Q: An arginine sits on a strand of this target, with a tyrosine and a patch of hydrophobic side chains nearby. The protein is a zinc-ribbon domain-containing protein from Planctomycetales, and the design is a 64-residue minibinder.

Target: MRITEVQVNLCEGGEDRLRAYCAIVIDNEFVVHNIRIIEKAGGLLIAMPSRKLTVKCRHCRMKNPIDAKFCMNCGHECDRSDTTRQGETKIHFDVAHPINPVCRQMIETAVLDAYRGESGQVAEKAVG

Starting binder: SSLEEAFLDEFSAASGKKQKKVAKKWIDLLDKQGGNTYDHNLAYARAFDFYQDAEENPEDWEDD

The predicted pose of the binder on its target:
Amino acid sequence: MRITEVQVNLCEGGEDRLRAYCAIVIDNEFVVHNIRIIEKAGGLLIAMPSRKLTVKCRHCRMKNPIDAKFCMNCGHECDRSDTTRQGETKIHFDVAHPINPVCRQMIETAVLDAYRGESGQVAEKAVG
Amino acid sequence: SSLEEAFLDEFSAASGKKQKKVAKKWIDLLDKQGGNTYDHNLAYARAFDFYQDAEENPEDWEDD
Repeated sequence: MRITEVQVNLCEGGEDRLRAYCAIVIDNEFVVHNIRIIEKAGGLLIAMPSRKLTVKCRHCRMKNPIDAKFCMNCGHECDRSDTTRQGETKIHFDVAHPINPVCRQMIETAVLDAYRGESGQVAEKAVG
Repeated sequence: SSLEEAFLDEFSAASGKKQKKVAKKWIDLLDKQGGNTYDHNLAYARAFDFYQDAEENPEDWEDD
């Protein structure tokens, strides 16, 4: 597996910790979107994309956990035919993530290198 | 188990606006602790994901 392209969309500065949205292209064949670069105390981290698992009530449109039997707002029965509760943490899932440390480091290195190149070009223009 | 599991347990026990507060609490706590282990960064990313979703979609996180 080779990362053949990294796309970096810098976030404009502000109070939040989000610095960029990124995508990686694998072997010129596959793309993973919505990778985020977050600046925390002590450095940058890479967040892989994930989704929160919720369902909207057909009657009142309130979001409920995907395993809810009845809507928390209106009491109407929720549609749970497509899922059963399988674990205590089934309120989200990763859309994509590395499954071993070598792959994780390869992705992190490629994404951070591209981010520093992109942010460095902006900084050089501002100073230059 | 891991810091991510501890976060998810507390987060899942709360509801509505309290969940946003739990996510923010964990972000601030993890910032104060510091560190760069995989466990720390995974918990941080997870809390940030939920906090960002709550910032972007406030109506989805309101209490009754």

How does the binder meet that arginine?

A: The binder's third helix lies across it, reaching target Arg36 with Asp49 and Gln52. Every structure and binding effect here is computed, not measured. Swaps are always in the binder, and each mutant is compared with the template, the best design so far.

Q: Binder Gln52 hydrogen-bonds to target Tyr21 and Arg36. What does glutamine 52 to aspartate do?

A: It is predicted to destabilize the complex, so the template stays. The mutant has no reliable pose, but aspartate may be too short to reach those partners, despite its suitable charge.

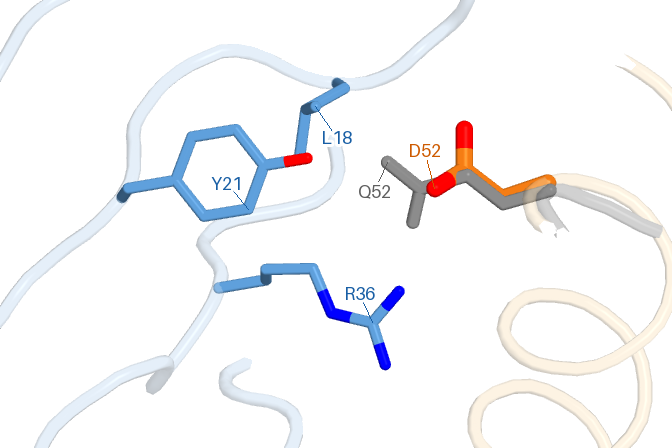
Glutamine 52 (gray) to aspartate (orange), overlaid on the template's pose, with target Leu18, Tyr21 and Arg36 in blue. Each close-up shows one of several predicted models, with close polar atoms joined by dashes; the discussion ignores those that don't recur across predictions.

Q: How about phenylalanine 48 to tyrosine with glutamate 56 to glutamine? The ring rests on target Leu18 and Ile38, while the glutamate grazes target Tyr21.

A: Predicted binding is essentially unchanged, and neither swap is kept. The pose is too uncertain to show where the new side chains go.

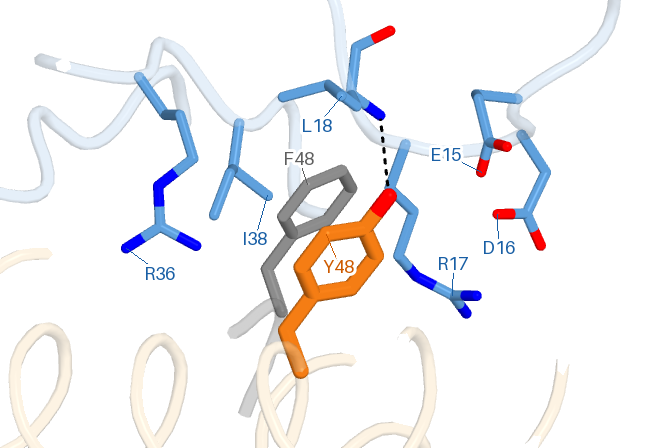
Phenylalanine 48 to tyrosine, near target Arg17, Leu18, Arg36 and Ile38.

Q: And arginine 46 to lysine? The arginine hydrogen-bonds to target Ser50 and His92 and forms a salt bridge with Asp94.

A: This is predicted to be harmless, without displacing the template. Lysine keeps only the salt bridge, while binder Asp53 and Asp60 gain contacts with target His92 and Lys52, which may compensate.

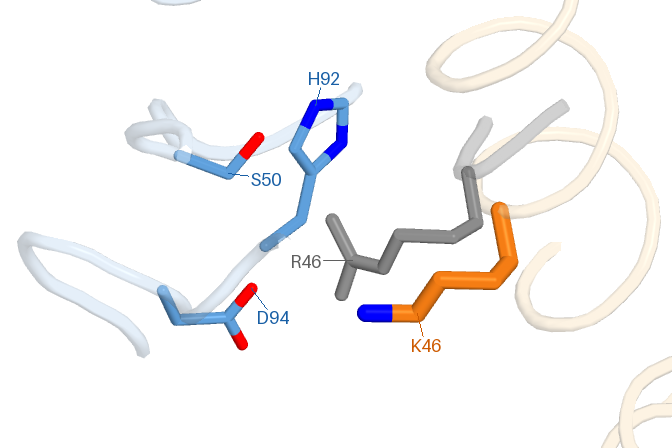
Arginine 46 to lysine, with target Ser50, His92 and Asp94.

Q: Binder Tyr44 lies against target Ile38, Lys40 and Leu45 and hydrogen-bonds to Arg17. What of tyrosine 44 to glutamine, plus aspartate 64 to threonine, where the tail brushes target Met72 and Asn73?

A: The mutant is predicted to bind worse and is dropped. No dependable pose emerges. Losing the ring's hydrophobic cover is a plausible cause, though the swaps are not separated.

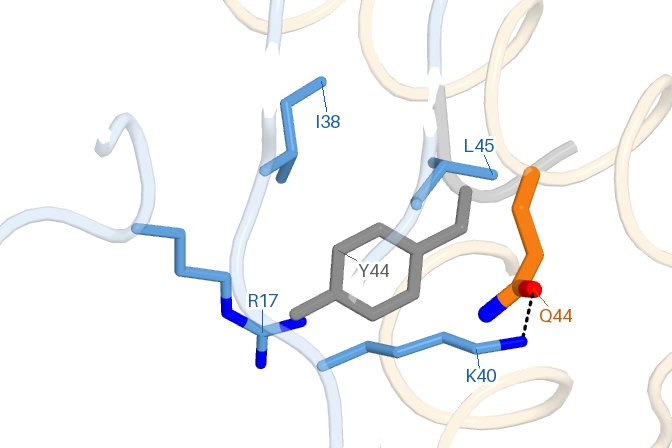
Tyrosine 44 to glutamine, with target Arg17, Ile38, Lys40 and Leu45.

Q: Binder Asp49 pairs with target Arg36 and hydrogen-bonds to Ser50. What follows from aspartate 49 to glutamine?

A: Predicted binding is about the same, and the template stands. Glutamine keeps the bond to target Ser50 without the salt bridge, suggesting that the charge here is dispensable.

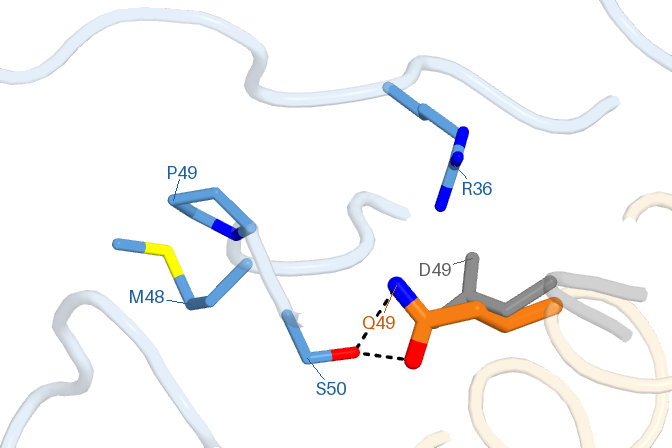
Aspartate 49 to glutamine, with target Arg36, Met48 and Ser50.

Q: Consider serine 12 to phenylalanine with leucine 42 to arginine. The serine just reaches target Ile91, and the leucine has no consistent partner.

A: The pair is computed to be favorable and enters the template. The binder shifts, setting Phe12 against target Leu53 and Pro65 and pairing Arg42 with target Asp94, while some packing on target His92 is lost. Either the added hydrophobic surface or the charge could be responsible.

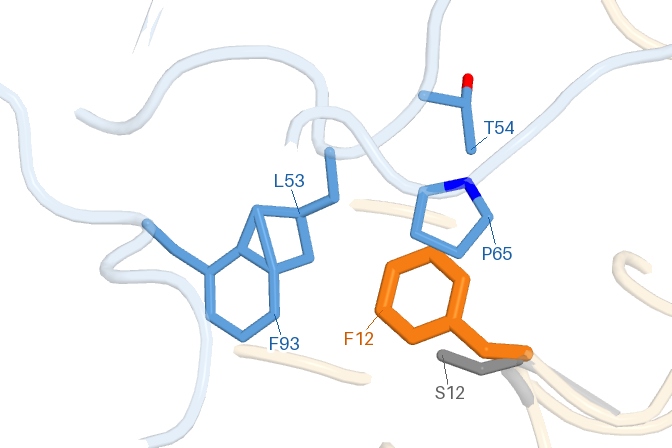
Serine 12 to phenylalanine, the old binder overlaid on the new pose, near target Leu53, Thr54 and Pro65.

Q: What about phenylalanine 11 to tyrosine with aspartate 49 to asparagine? Phe11 now skims target Thr54, and Asp49 still holds target Arg36 and Ser50.

A: Predicted binding is improved, and both carry forward. The pose moves again. Tyr11 packs and hydrogen-bonds with target His92, while Asn49 bonds to target Arg36 and the Met48 backbone. Both swaps add a hydrogen-bond donor, which may explain the gain even though binder Arg42 loses its salt bridge.

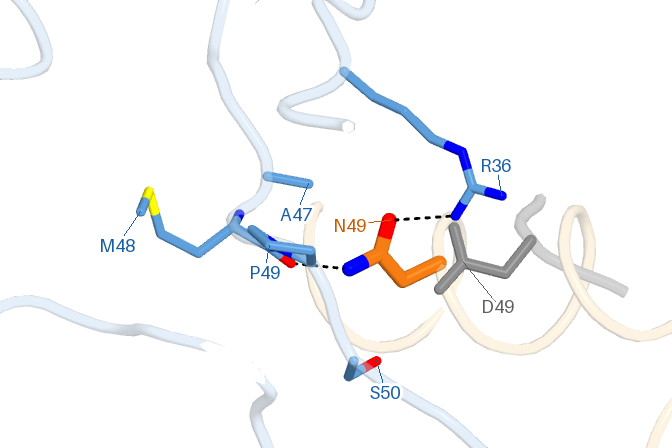
Aspartate 49 to asparagine, with target Arg36, Ala47, Met48 and Ser50.

Q: Take glutamate 4 to tyrosine, phenylalanine 50 to valine and glutamine 52 to methionine together. Glu4 has no lasting contact, Phe50 leans on target His92, and Gln52 now rests on target Leu18 and Arg36.

A: They are predicted to stabilize the complex, and all join the template. Tyr4 stays unengaged, Val50 still meets target His92, and Met52 lies along target Glu15 and Arg36. Methionine may suit the carbon stems of those charged residues, but no single swap can be credited.

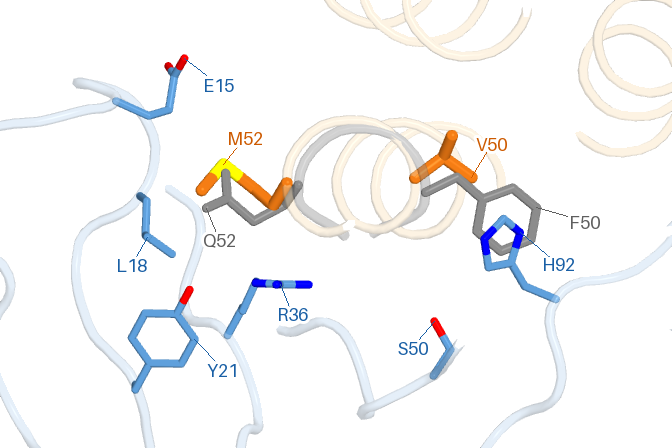
Glutamine 52 to methionine and phenylalanine 50 to valine, with target Glu15, Arg36 and His92.

Q: Binder Gln19 only grazes target Lys52. Does glutamine 19 to asparagine matter?

A: It is predicted to be helpful and is kept. Asn19 has no steady target contact, but binder Tyr11 and Phe12 gain hydrogen bonds with target Lys90. The effect is probably indirect, perhaps through how the first helix settles.

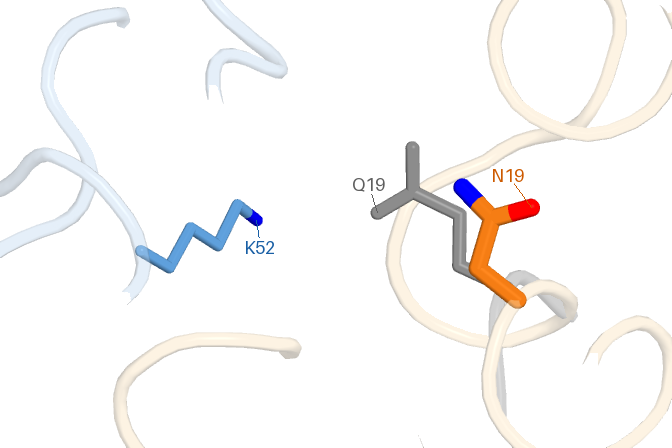
Glutamine 19 to asparagine, with target Lys52.

Q: What of tyrosine 44 to methionine with aspartate 63 to asparagine? The ring still covers target Ile38, Lys40 and Leu45, and the aspartate has no regular partner.

A: Predicted binding is reduced, so neither stays. Met44 misses target Ile38, Asn63 reaches target Pro65 and Ala68, and the new bonds to target Lys90 disappear. Both mutants lacking Tyr44 lose ground, hinting that the broad ring matters, though each carries a second swap.

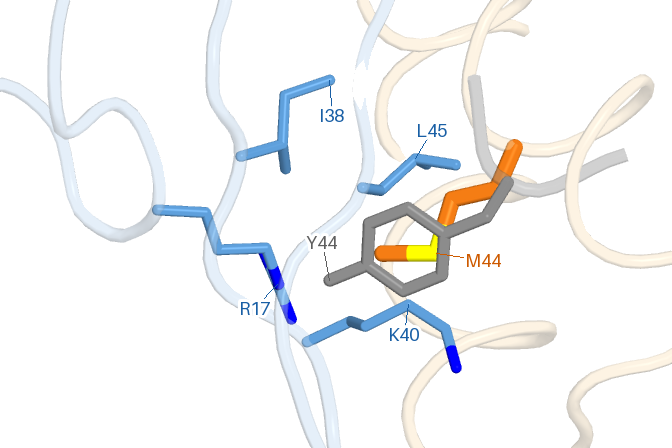
Tyrosine 44 to methionine, with target Ile38, Lys40 and Leu45.

Q: Binder Asp53 now forms a salt bridge with target Arg36 and hydrogen-bonds to Ser50 and His92. How does aspartate 53 to asparagine fare?

A: It is computed to be unfavorable and is set aside. Asn53 bonds to target Arg36 and the Ser50 backbone, but the salt bridge goes, as do contacts with target Lys90. Charge seems to matter more here than at binder position 49.

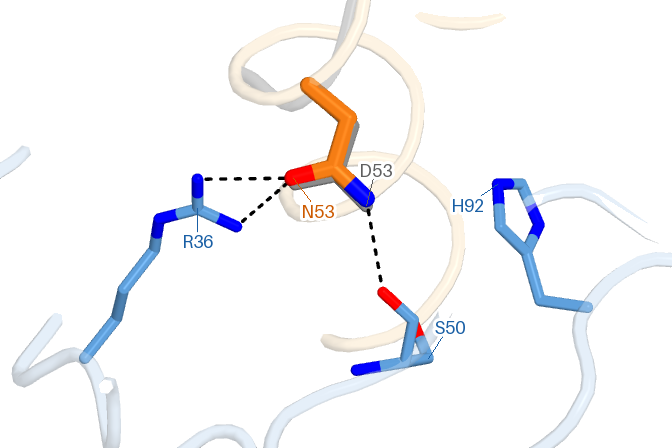
Aspartate 53 to asparagine, the old binder overlaid on the new pose, with target Arg36, Ser50 and His92.

Q: And tyrosine 51 to leucine? That tyrosine makes only glancing contact with target Glu15.

A: The mutant is predicted to bind far worse, so Tyr51 stays. There is no trustworthy pose, and the contacts do not explain the loss. The ring might support the binder's own fold.

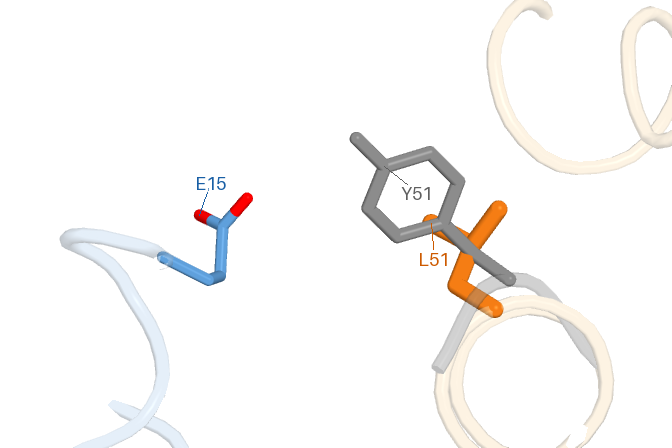
Tyrosine 51 to leucine, overlaid on the template's pose, with target Glu15.

Q: Binder Phe12 holds target Lys90 through packing and a backbone bond, and binder Asn36 hydrogen-bonds to target Lys40 and Gly42. What about phenylalanine 12 to tyrosine with asparagine 36 to aspartate?

A: They are predicted to destabilize the complex greatly and are discarded. Tyr12 spreads over target Thr89, Lys90 and Ile91. Asp36 pairs with target Lys40 but gives up the Gly42 backbone, and binder Asp53 loses its bridge to target Arg36. Those losses may outweigh the gains, with either swap responsible.

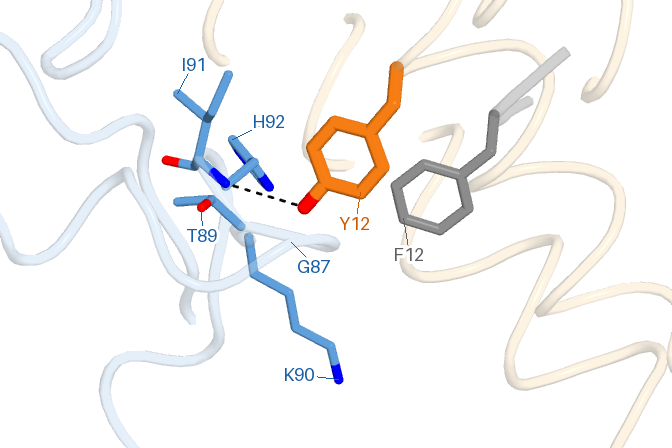
Phenylalanine 12 to tyrosine, with target Thr89, Lys90 and Ile91.

Q: Suppose arginine 46 to lysine and phenylalanine 48 to tyrosine come together. Arg46 engages target His92 and Asp94, and Phe48 nestles among target Glu15, Arg17, Leu18, Arg36 and Ile38.

A: Predicted binding is sharply reduced, and the template stands. Both new residues keep most partners, but binder Asp53 loses its bridge to target Arg36 and its bond to Ser50. Each swap appeared in a neutral mutant of the starting design, so tolerance may depend on the pose or the combination.

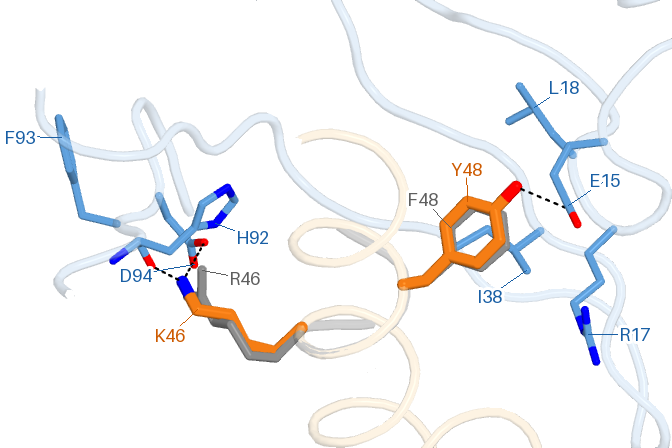
Phenylalanine 48 to tyrosine and arginine 46 to lysine, with target Leu18, Ile38, His92 and Asp94.

Q: What does arginine 46 to threonine do alone, given those contacts with target His92 and Asp94?

A: It is predicted to be very harmful and is not kept. Thr46 merely brushes target Ile91, the binder shifts, and several contacts with target Lys90 vanish. Short and uncharged, threonine probably cannot replace the anchor to target Asp94.

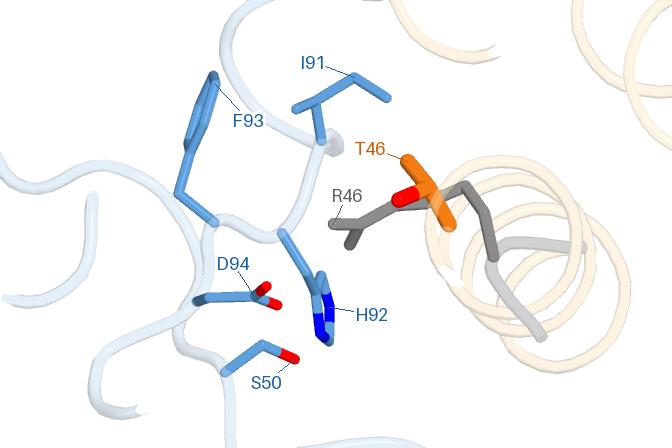
Arginine 46 to threonine, with target Ile91, His92 and Asp94.

Q: How about tyrosine 11 to phenylalanine, phenylalanine 12 to glutamate and glycine 35 to proline? Both aromatic residues hold target Lys90, and the glycine backbone bonds to target Lys40.

A: The set is computed to be strongly unfavorable and is dropped. Phe11 lies on target Ile91 and His92, Glu12 and Pro35 hardly reach the target, and binder Asp31 lets go of target Ala41. Proline may distort the loop while the other swaps loosen the first helix's grip, but their shares are unknown.

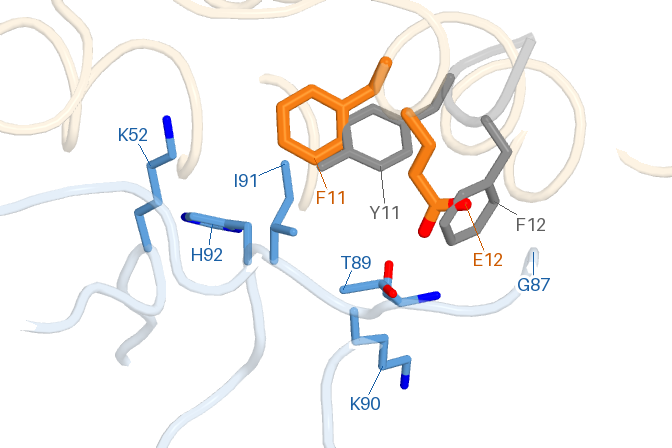
Tyrosine 11 to phenylalanine and phenylalanine 12 to glutamate, with target Thr89, Lys90, Ile91 and His92.

Q: And phenylalanine 12 to leucine by itself, at that contact with target Lys90?

A: Predicted binding is roughly unchanged, and the template keeps Phe12. Leucine only skims target Thr89 and Lys90, so the ring seems dispensable, although new contacts such as binder Glu62 on target Met72 may compensate.

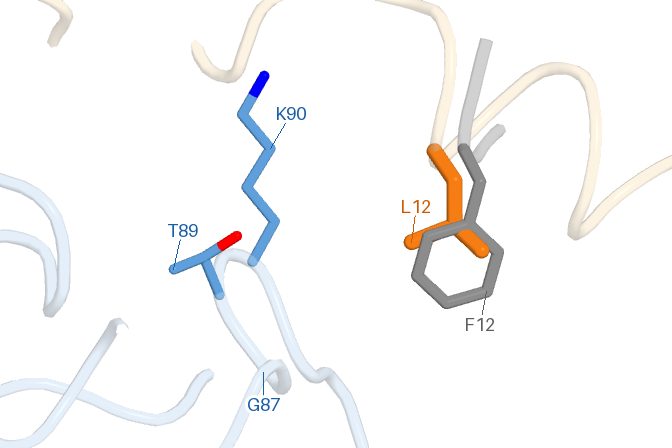
Phenylalanine 12 to leucine, with target Gly87, Thr89 and Lys90.

Q: Which design comes out best overall?

A: The one carrying Tyr4, Tyr11, Phe12, Asn19, Arg42, Asn49, Val50 and Met52. It is predicted to bind far better than the start, with a confidently modelled interface.

Its sequence: SSLYEAFLDEYFAASGKKNKKVAKKWIDLLDKQGGNTYDHNRAYARAFNVYMDAEENPEDWEDD

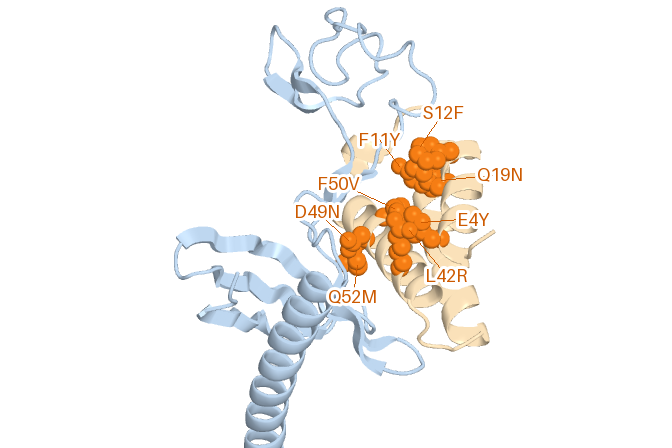
The final complex, with the target pale blue, the binder pale orange and side chains that differ from the start as orange spheres.

Q: What does this target want from a binder?

A: The predictions favor a third helix that combines aromatic packing with well-placed charges. Binder Tyr44 and Phe48 cover the patch around target Leu18, Ile38 and Leu45. A long positive side chain at 46, preferably arginine, reaches target Asp94. Target Arg36 is met by a negative charge at 53, with a neutral amide at 49 and methionine at 52 alongside, though those two arrive with other swaps.

Around that helix, binder Asp28 and Asp31 pair with target Arg17, and binder Gly35 and Asn36 hold target Lys40. Binder Tyr11 and Phe12 meet target Lys90, apparently helped by binder Asn19, and leucine is tolerated at 12.

The predictions argue against threonine at 46, aspartate at 52, asparagine at 53 and leucine at 51, however peripheral that tyrosine looks. Less certainly, because the swaps come in groups, they discourage removing the ring at 44, altering the loop at 35 and 36, or combining lysine at 46 with tyrosine at 48.